The binder covers a largely helical surface on a LysR family transcriptional regulator from Gammaproteobacteria. Leucine, isoleucine and phenylalanine side chains form a nonpolar strip there, bordered by a short loop and a pair of acidic residues. All the structures and binding outcomes described here come from computation, not from measurement.

Target, possibly a single domain of the protein: MQHELSAISIFVTVVEAGSFVKAAEQLHLTRSAISKNIARLEDQLGVALFKRTTRSLSMTDEGALFYEHSRRALSEISVHDKFHRTLILSGFCLLKIAKIS

Starting binder, a 65-residue minibinder: SEEEIERLKGAIITLRILLRALIALARFYDRRGNEEKARKRRRNARSIRDQIREIEREVRELERA

This is the structural model for those sequences.
């Protein structure tokens, strides 16, 4: 179950990095581990997320749709973590609010 | 334990992302006239929803202990 959250994060990282190799470097995982997680997501969804190409990484239409849903979900989690971390560490959250308003 | 509760809550979050994606995929296939694939996504969505409910029950049990 924790693996499912990891798998979604791995998928988003692969899309944004543009390659399995770069994603493996960023996540400190093997390419095999990344491929296994992608395959598990594809099984759970019943769709292929990437096109079979010999040159570059390319998403299917289903992959693009899943990416948009996943990116929004992870961004919401990341934004909440950022705000808590920023408020605790900076001590100047009022300065940021005053500058915005 | 608190670690098990947090792990299960994380699983619920992941399953909800998958659930929403399956619903969106079903609509995608409906728009394209592929009833078989749409039905399969909706069936998978129901299975995911049931899993979420079971995990929510387990979390409530652990929080009472």
């Amino acid at each position: 179950m924790q693996h499912e959250l990891s798998a979604i994060s791995i998928f988003v990282t692969v899309v944004e990095a543009g390659s399995f190799v770069k994603a493996a470097e960023q996540l400190h995982l093997t390419r095999s581990a990344i491929s296994k997680n992608i395959a598990r997501l594809e099984d759970q969804l019943g769709v292929a997320l990437f096109k079979r190409t010999t040159r570059s990484l390319s998403m299917t239409d289903e992959g693009a749709l899943f990416y948009e849903h996943s990116r929004r979900a992870l961004s919401e989690i990341s934004v909440h973590d950022k705000f808590h971390r920023t408020l605790i560490l900076s001590g100047f959250c009022l300065l940021k609010i005053a500058k915005i308003s | 334990s608190e670690e098990e509760i947090e792990r299960l809550k994380g699983a619920i979050i992941t399953l909800r992302i998958l659930l929403r994606a399956l619903i969106a995929l079903a609509r995608f296939y409906d728009r394209r006239g592929n009833e078989e694939k749409a039905r399969k996504r909706r069936r998978n969505a129901r299975s995911i929803r049931d899993q979420i409910r079971e995990i929510e029950r387990e979390v409530r049990e652990l929080e009472r202990a």

The binder's first helix lies along the strip. Near one end, I13 meets the target's I77 and I17 meets its I8 and A73. In the middle, L18, A21, L22, A24 and L25 cover target residues including L45, L65 and F66. Farther on, F28 and Y29 reach the acidic edge formed by the target's D61 and E62, while R41 reaches from the second helix to the target's loop at G46.

Replacements are always in the binder. Each mutant is built from, and compared with, the parent sequence, meaning the best design so far.

How does R7→H/L22→E/R41→N affect binding?

Prediction: It is expected to reduce affinity greatly. No reliable complex emerges. In the parent sequence, R7 only grazes the target's M1, L22 rests on its L45, and R41 hydrogen-bonds to the backbone of its L45 and G46. Placing a charged glutamate against a leucine is a plausible cause, though the three replacements cannot be separated.

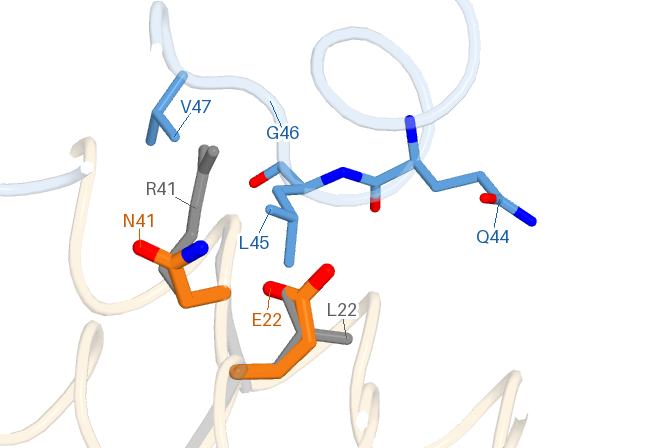
R41→N and L22→E near the target's Q44, L45, G46 and V47, with old side chains in gray, new ones in orange and target residues in blue. Each close-up shows one of several predicted models, with close polar atoms joined by dashes; the description keeps to bonds found in a majority of the models.

What follows from L18→V/R20→N/F28→N?

Prediction: Predicted binding is weaker. The binder shifts, and where L18 lay against the target's I8 and F66, the shorter valine only brushes I8, Q44 and L45. N28 keeps the target's L65 but loses D61 and E62, and position 20 gives up a faint touch on its H69. Less nonpolar surface is probably buried.

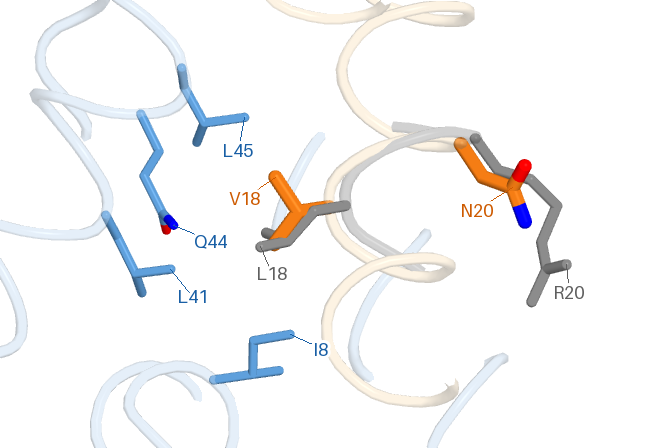
L18→V and R20→N with the target's I8, L41, Q44 and L45.

How does A21→V/A24→F/Y29→K fare?

Prediction: This mutant is computed to be highly unfavorable. Its placement on the target is uncertain. The alanines sat against the target's F66, L65 and H69, where new side chains might fit poorly. Lysine could in principle pair with the target's E62, but it lacks the tyrosine ring that lay against E62 and V47.

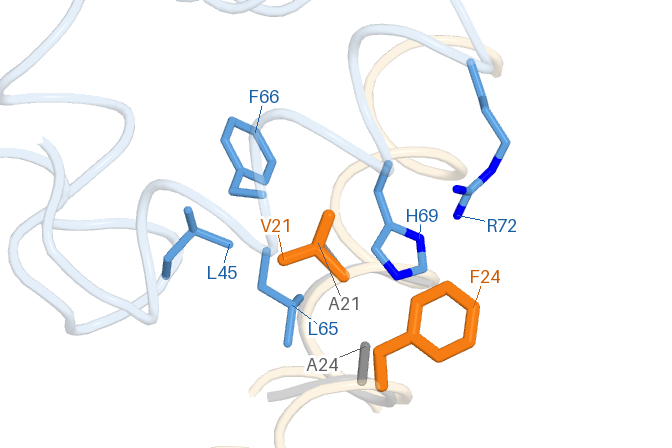
A21→V and A24→F with the target's L45, L65, F66 and H69.

What does L22→F/L25→Y/N44→H do?

Prediction: Predicted binding is much weaker. F22 still meets the target's L45, but position 25 trades its hold on L45 and V47 for a hydrogen bond to the backbone of E62. The binder moves, bringing H44 to the target's I100 and Q51 to its K96, while I17 leaves the target's I8 and R41 loses its bond to L45. Tyrosine may be too large and polar for the space L25 fills.

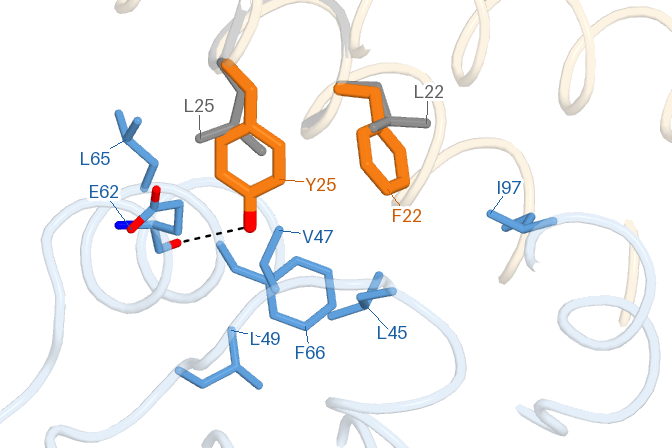
L25→Y and L22→F with the target's L45, V47, E62 and L65.

What is the effect of L18→V/L22→R?

Prediction: A large reduction in affinity is expected. The model finds no dependable binding arrangement. Both leucines covered the nonpolar strip, at the target's I8, F66 and L45. Shortening one and putting a charge in place of the other probably leaves that strip poorly matched.

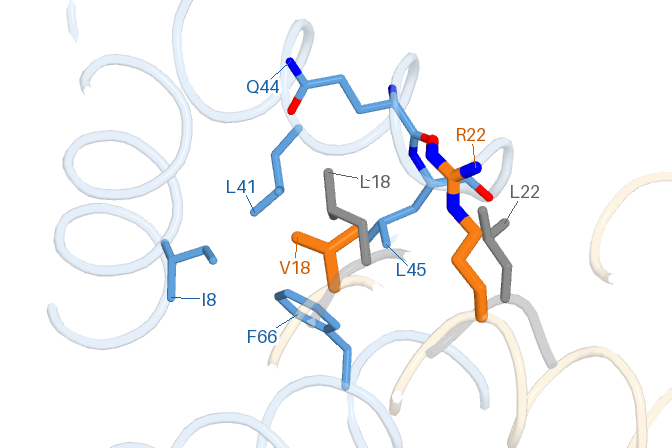
L18→V and L22→R with the target's I8, L45 and F66.

How does the binder respond to F28→I/Y29→R?

Prediction: The pair is computed to be very unfavorable. The binder has no well-defined position. Both rings that covered the target's D61, E62, L65 and V47 are gone, along with the tyrosine's hydrogen bond to E62. A positive charge near the acidic edge does not appear to compensate.

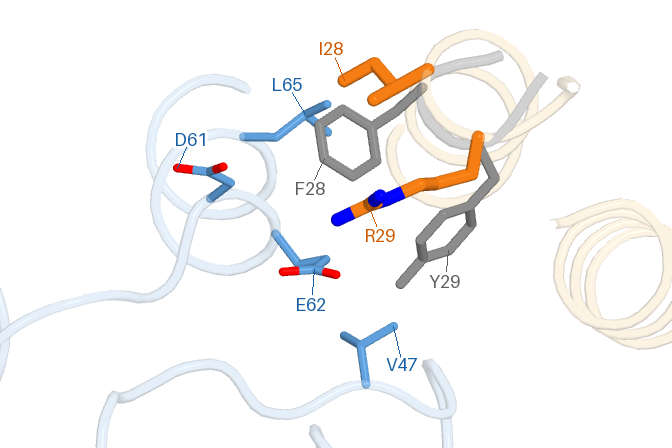
F28→I and Y29→R with the target's V47, D61, E62 and L65.

What happens with L18→I/Y29→M/R41→H?

Prediction: Predicted binding is far weaker. No trustworthy complex is available to inspect. Isoleucine branches closer to the backbone than leucine and may fit the target's I8 and F66 differently. Methionine cannot supply the tyrosine's hydrogen bond to the target's E62, and histidine has less reach toward the loop than arginine.

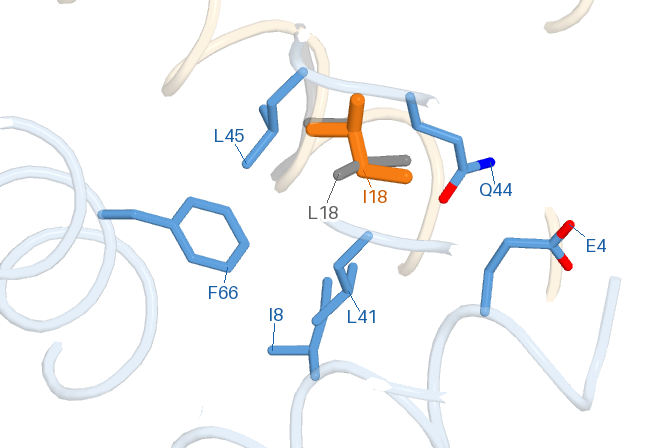
L18→I with the target's I8, L45 and F66.

Where does A11→G/Y29→T leave binding?

Prediction: It is expected to reduce affinity sharply. The docking is unresolved. Glycine removes the methyl group that met the target's M1 and may loosen the helix. Threonine keeps a hydroxyl, but is probably too short to stand in for tyrosine at the target's V47 and E62.

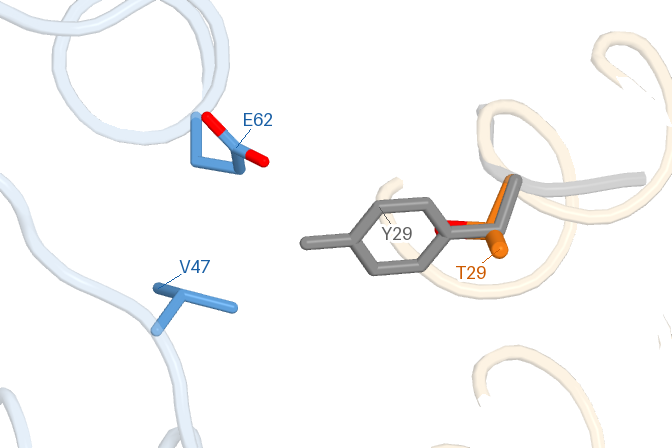
Y29→T with the target's V47 and E62.

How does I17→V/F28→H compare with the parent sequence?

Prediction: The mutant is computed to be unfavorable. The binder shifts, though V17 retains the target's I8 and A73. H28, like asparagine earlier, keeps the target's L65 while losing D61 and E62. This suggests that position 28 prefers a nonpolar side chain, although the smaller valine may contribute.

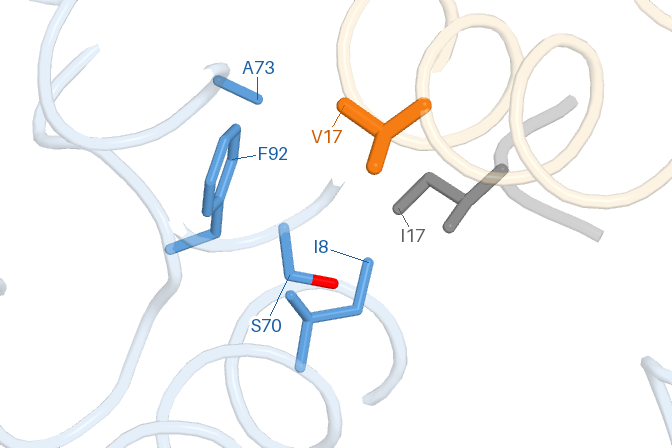
I17→V with the target's I8, S70, A73 and F92.

What results from A21→F/L22→F/R41→M?

Prediction: Predicted binding is essentially unchanged. F21 extends from the target's F66 to L45 and L65, and F22 stays on L45. Meanwhile M41 lets go of the loop, and a shift separates I17, L25 and F28 from the target's I8, V47 and E62, respectively. Gains and losses may cancel. Position 21 can evidently hold a large ring, and R41 is dispensable in this combination.

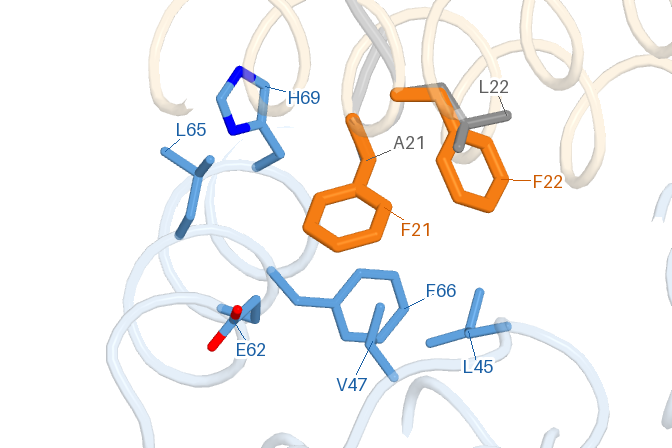
A21→F and L22→F with the target's L45, L65 and F66.

How does L8→F/R41→Q affect the interaction?

Prediction: This pair is expected to reduce affinity. Binder position 8 loses its light touch on the target's M1, and Q41 keeps the bond to the backbone of L45 but leaves G46. R7 picks up the target's L87 as the binder moves, while I17 and L25 slip off its I8 and V47, here with no added packing at position 21 to offset the loss.

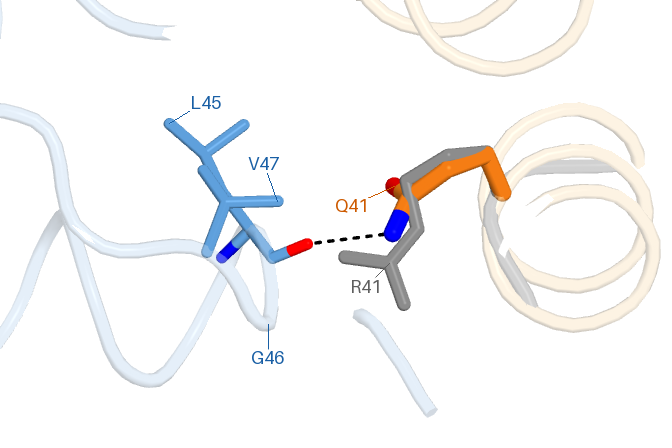
R41→Q with the target's L45, G46 and V47.

What does L22→F/F28→E/R41→F bring about?

Prediction: The computed effect is strongly unfavorable. The binder cannot be placed reliably. F22 has been tolerated once, so suspicion falls more on the others. E28 puts a negative charge where a ring met the target's D61 and E62, and F41 has no side-chain donor for the loop backbone.

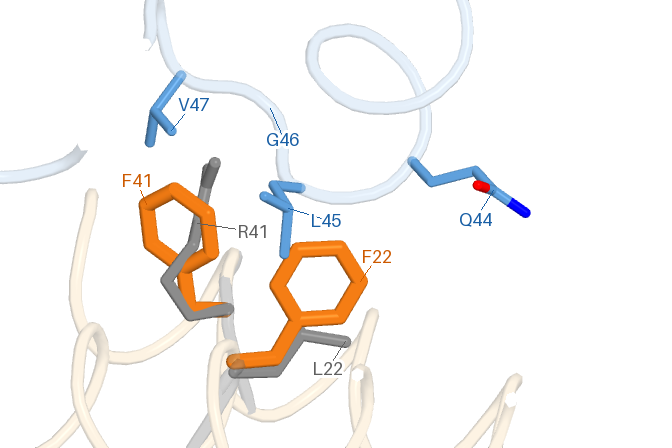
R41→F and L22→F with the target's Q44, L45, G46 and V47.

What is the outcome of Y29→K/R41→K?

Prediction: Predicted binding is much weaker. Again, no clear complex forms in the model. Lysine preserves the charge at position 41, though not arginine's broad hydrogen-bonding group. Since every mutant lacking Y29 has fared this way, losing its ring and its bond to the target's E62 is the likelier cause.

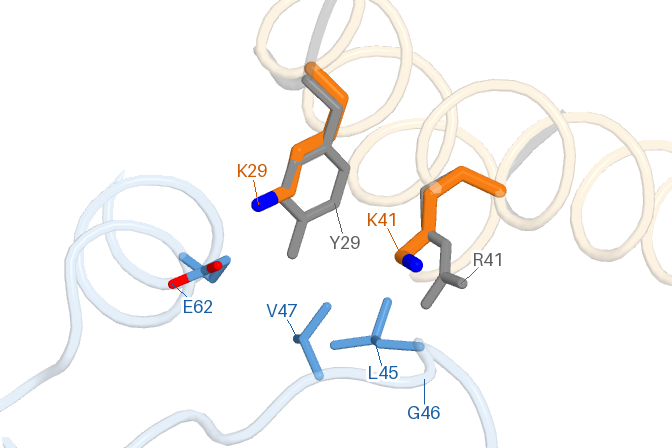
R41→K and Y29→K with the target's L45, G46, V47 and E62.

How does L22→W/I55→T fare?

Prediction: Affinity is expected to be greatly reduced. The bound arrangement is left in doubt. Tryptophan may be too bulky where L22 met the target's L45. I55 had no lasting contact with the target, so any harm from threonine would presumably act through the binder's own fold.

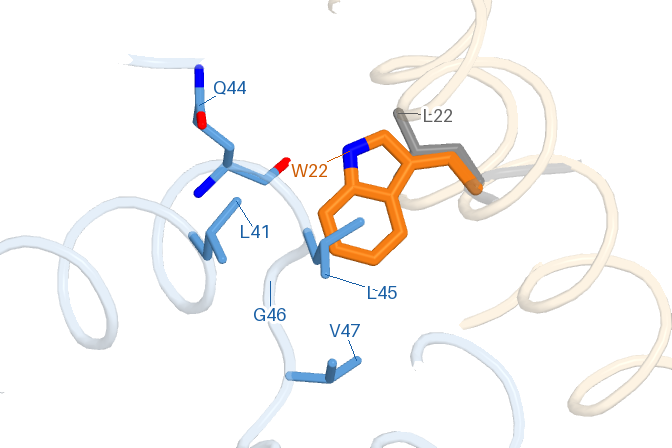
L22→W with the target's L41, Q44, L45 and V47.

What is the effect of T14→D/R20→D?

Prediction: The pair is expected to enhance affinity. T14 lay against the target's E4 and hydrogen-bonded to its L5 backbone, whereas D14 rests on its I8. D20, like the arginine, only skims the target's H69. The binder shifts and L18 adds the target's L45, which may account for the gain, but the contacts do not show which aspartate is responsible. This mutant becomes the parent sequence.

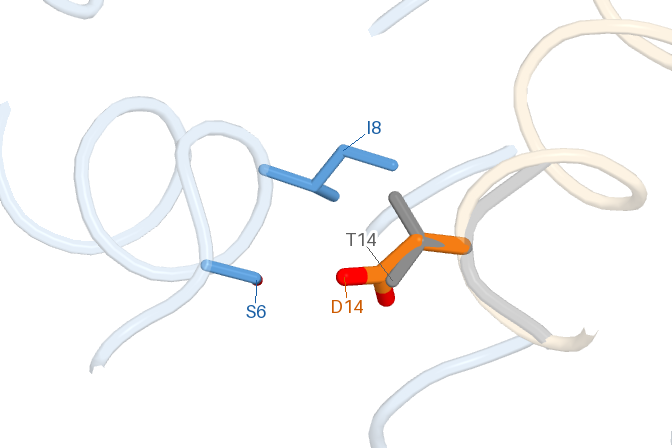
T14→D with the target's S6 and I8.

What follows from L18→S/R41→Y?

Prediction: This mutant is computed to be highly unfavorable. Small, polar S18 scarcely reaches the target's I8, L45 and F66, which leucine covered. Y41 exchanges the bond to the target's L45 backbone for one to E62. In the shifted complex, K37 forms a salt bridge with the target's E62, and K40 and N44 bond to its backbone, but L25 and F28 lose packing. The new polar links apparently cannot replace nonpolar burial.

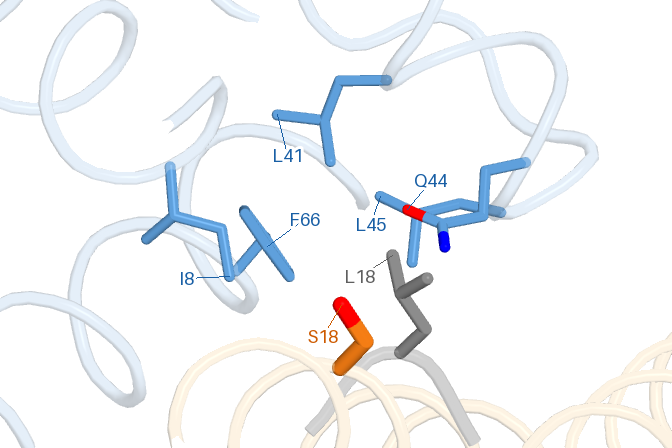
L18→S with the target's I8, Q44, L45 and F66.

What does E6→M/A24→L/F28→M do?

Prediction: Predicted binding is stronger. L24 meets the target's L65 and H69 as alanine did, probably covering them more fully. Flexible M28 keeps the target's E62 and L65, and as the binder shifts, R32 takes over D61 with a salt bridge. The backbone of I17 also gains a hydrogen bond to the target's H69. M6, like the glutamate, makes no sustained contact. All three replacements enter the parent sequence, with their separate contributions unknown.

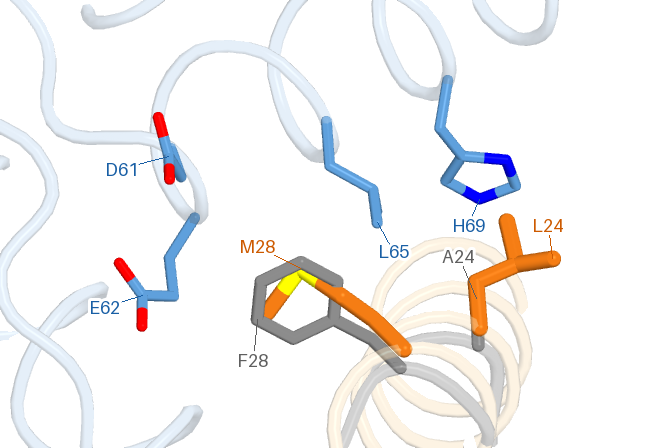
F28→M and A24→L with the target's D61, E62, L65 and H69.

How does the binder respond to L22→V/R32→I?

Prediction: A steep reduction in affinity is expected. V22 still touches the target's L45, but I32 loses both the packing and the salt bridge that arginine made with its D61. That loss is the clearest explanation, though the smaller valine may share the cost.

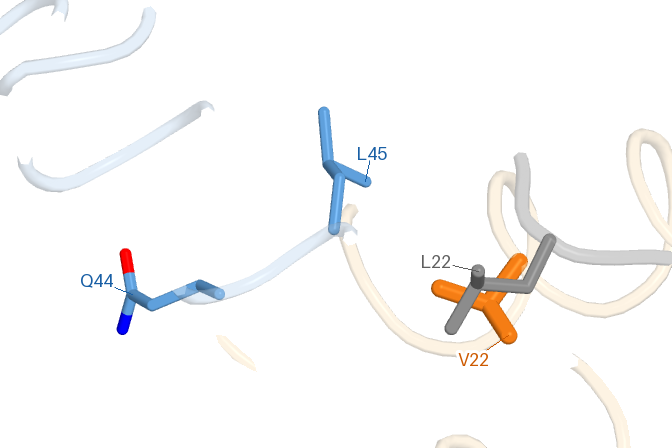
L22→V with the target's Q44 and L45.

The best design overall carries E6→M/T14→D/R20→D/A24→L/F28→M. Its predicted binding is much stronger than that of the starting binder, and its interface is modelled with confidence.

Final binder: SEEEIMRLKGAIIDLRILLDALILLARMYDRRGNEEKARKRRRNARSIRDQIREIEREVRELERA

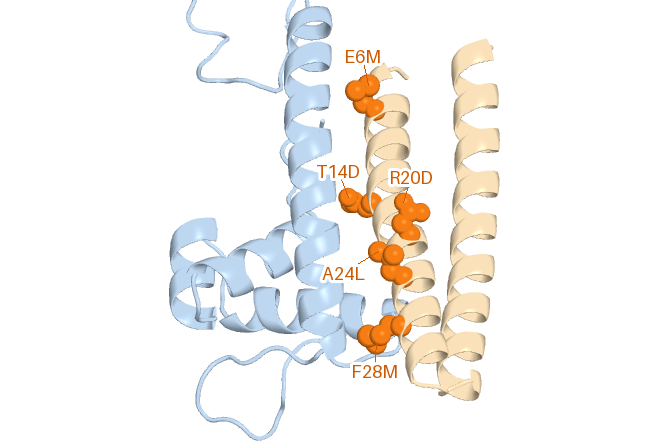
The whole final complex, with the target in pale blue, the binder in pale orange and side chains that differ from the start as orange spheres.

For this target, the predictions favor an unbroken nonpolar face on the binder's first helix. I13 and I17 cover the target's I77, A73 and I8; L18 spans its I8, Q44, L45 and F66; L22 rests on its L45; and L25 reaches its V47, E62 and L65. Leucine is the best-supported choice at 18, 22 and 25. Alanine suffices at 21, and phenylalanine at both 21 and 22 is tolerated in one combination. Flexible nonpolar side chains, leucine at 24 and methionine at 28, suit the area around the target's L65, and the aspartates at 14 and 20 are favored as a pair.

At the edges, the predictions favor Y29 hydrogen-bonding to the target's E62 and R32 pairing with its D61. Arginine at 41 suits the target's loop backbone, though it is not always required. The changes to avoid are shortening L18, putting a charge or tryptophan at 22, putting tyrosine at 25, making 28 polar or acidic, and giving up Y29 or R32. Each was seen only alongside other replacements, so these preferences remain inferences.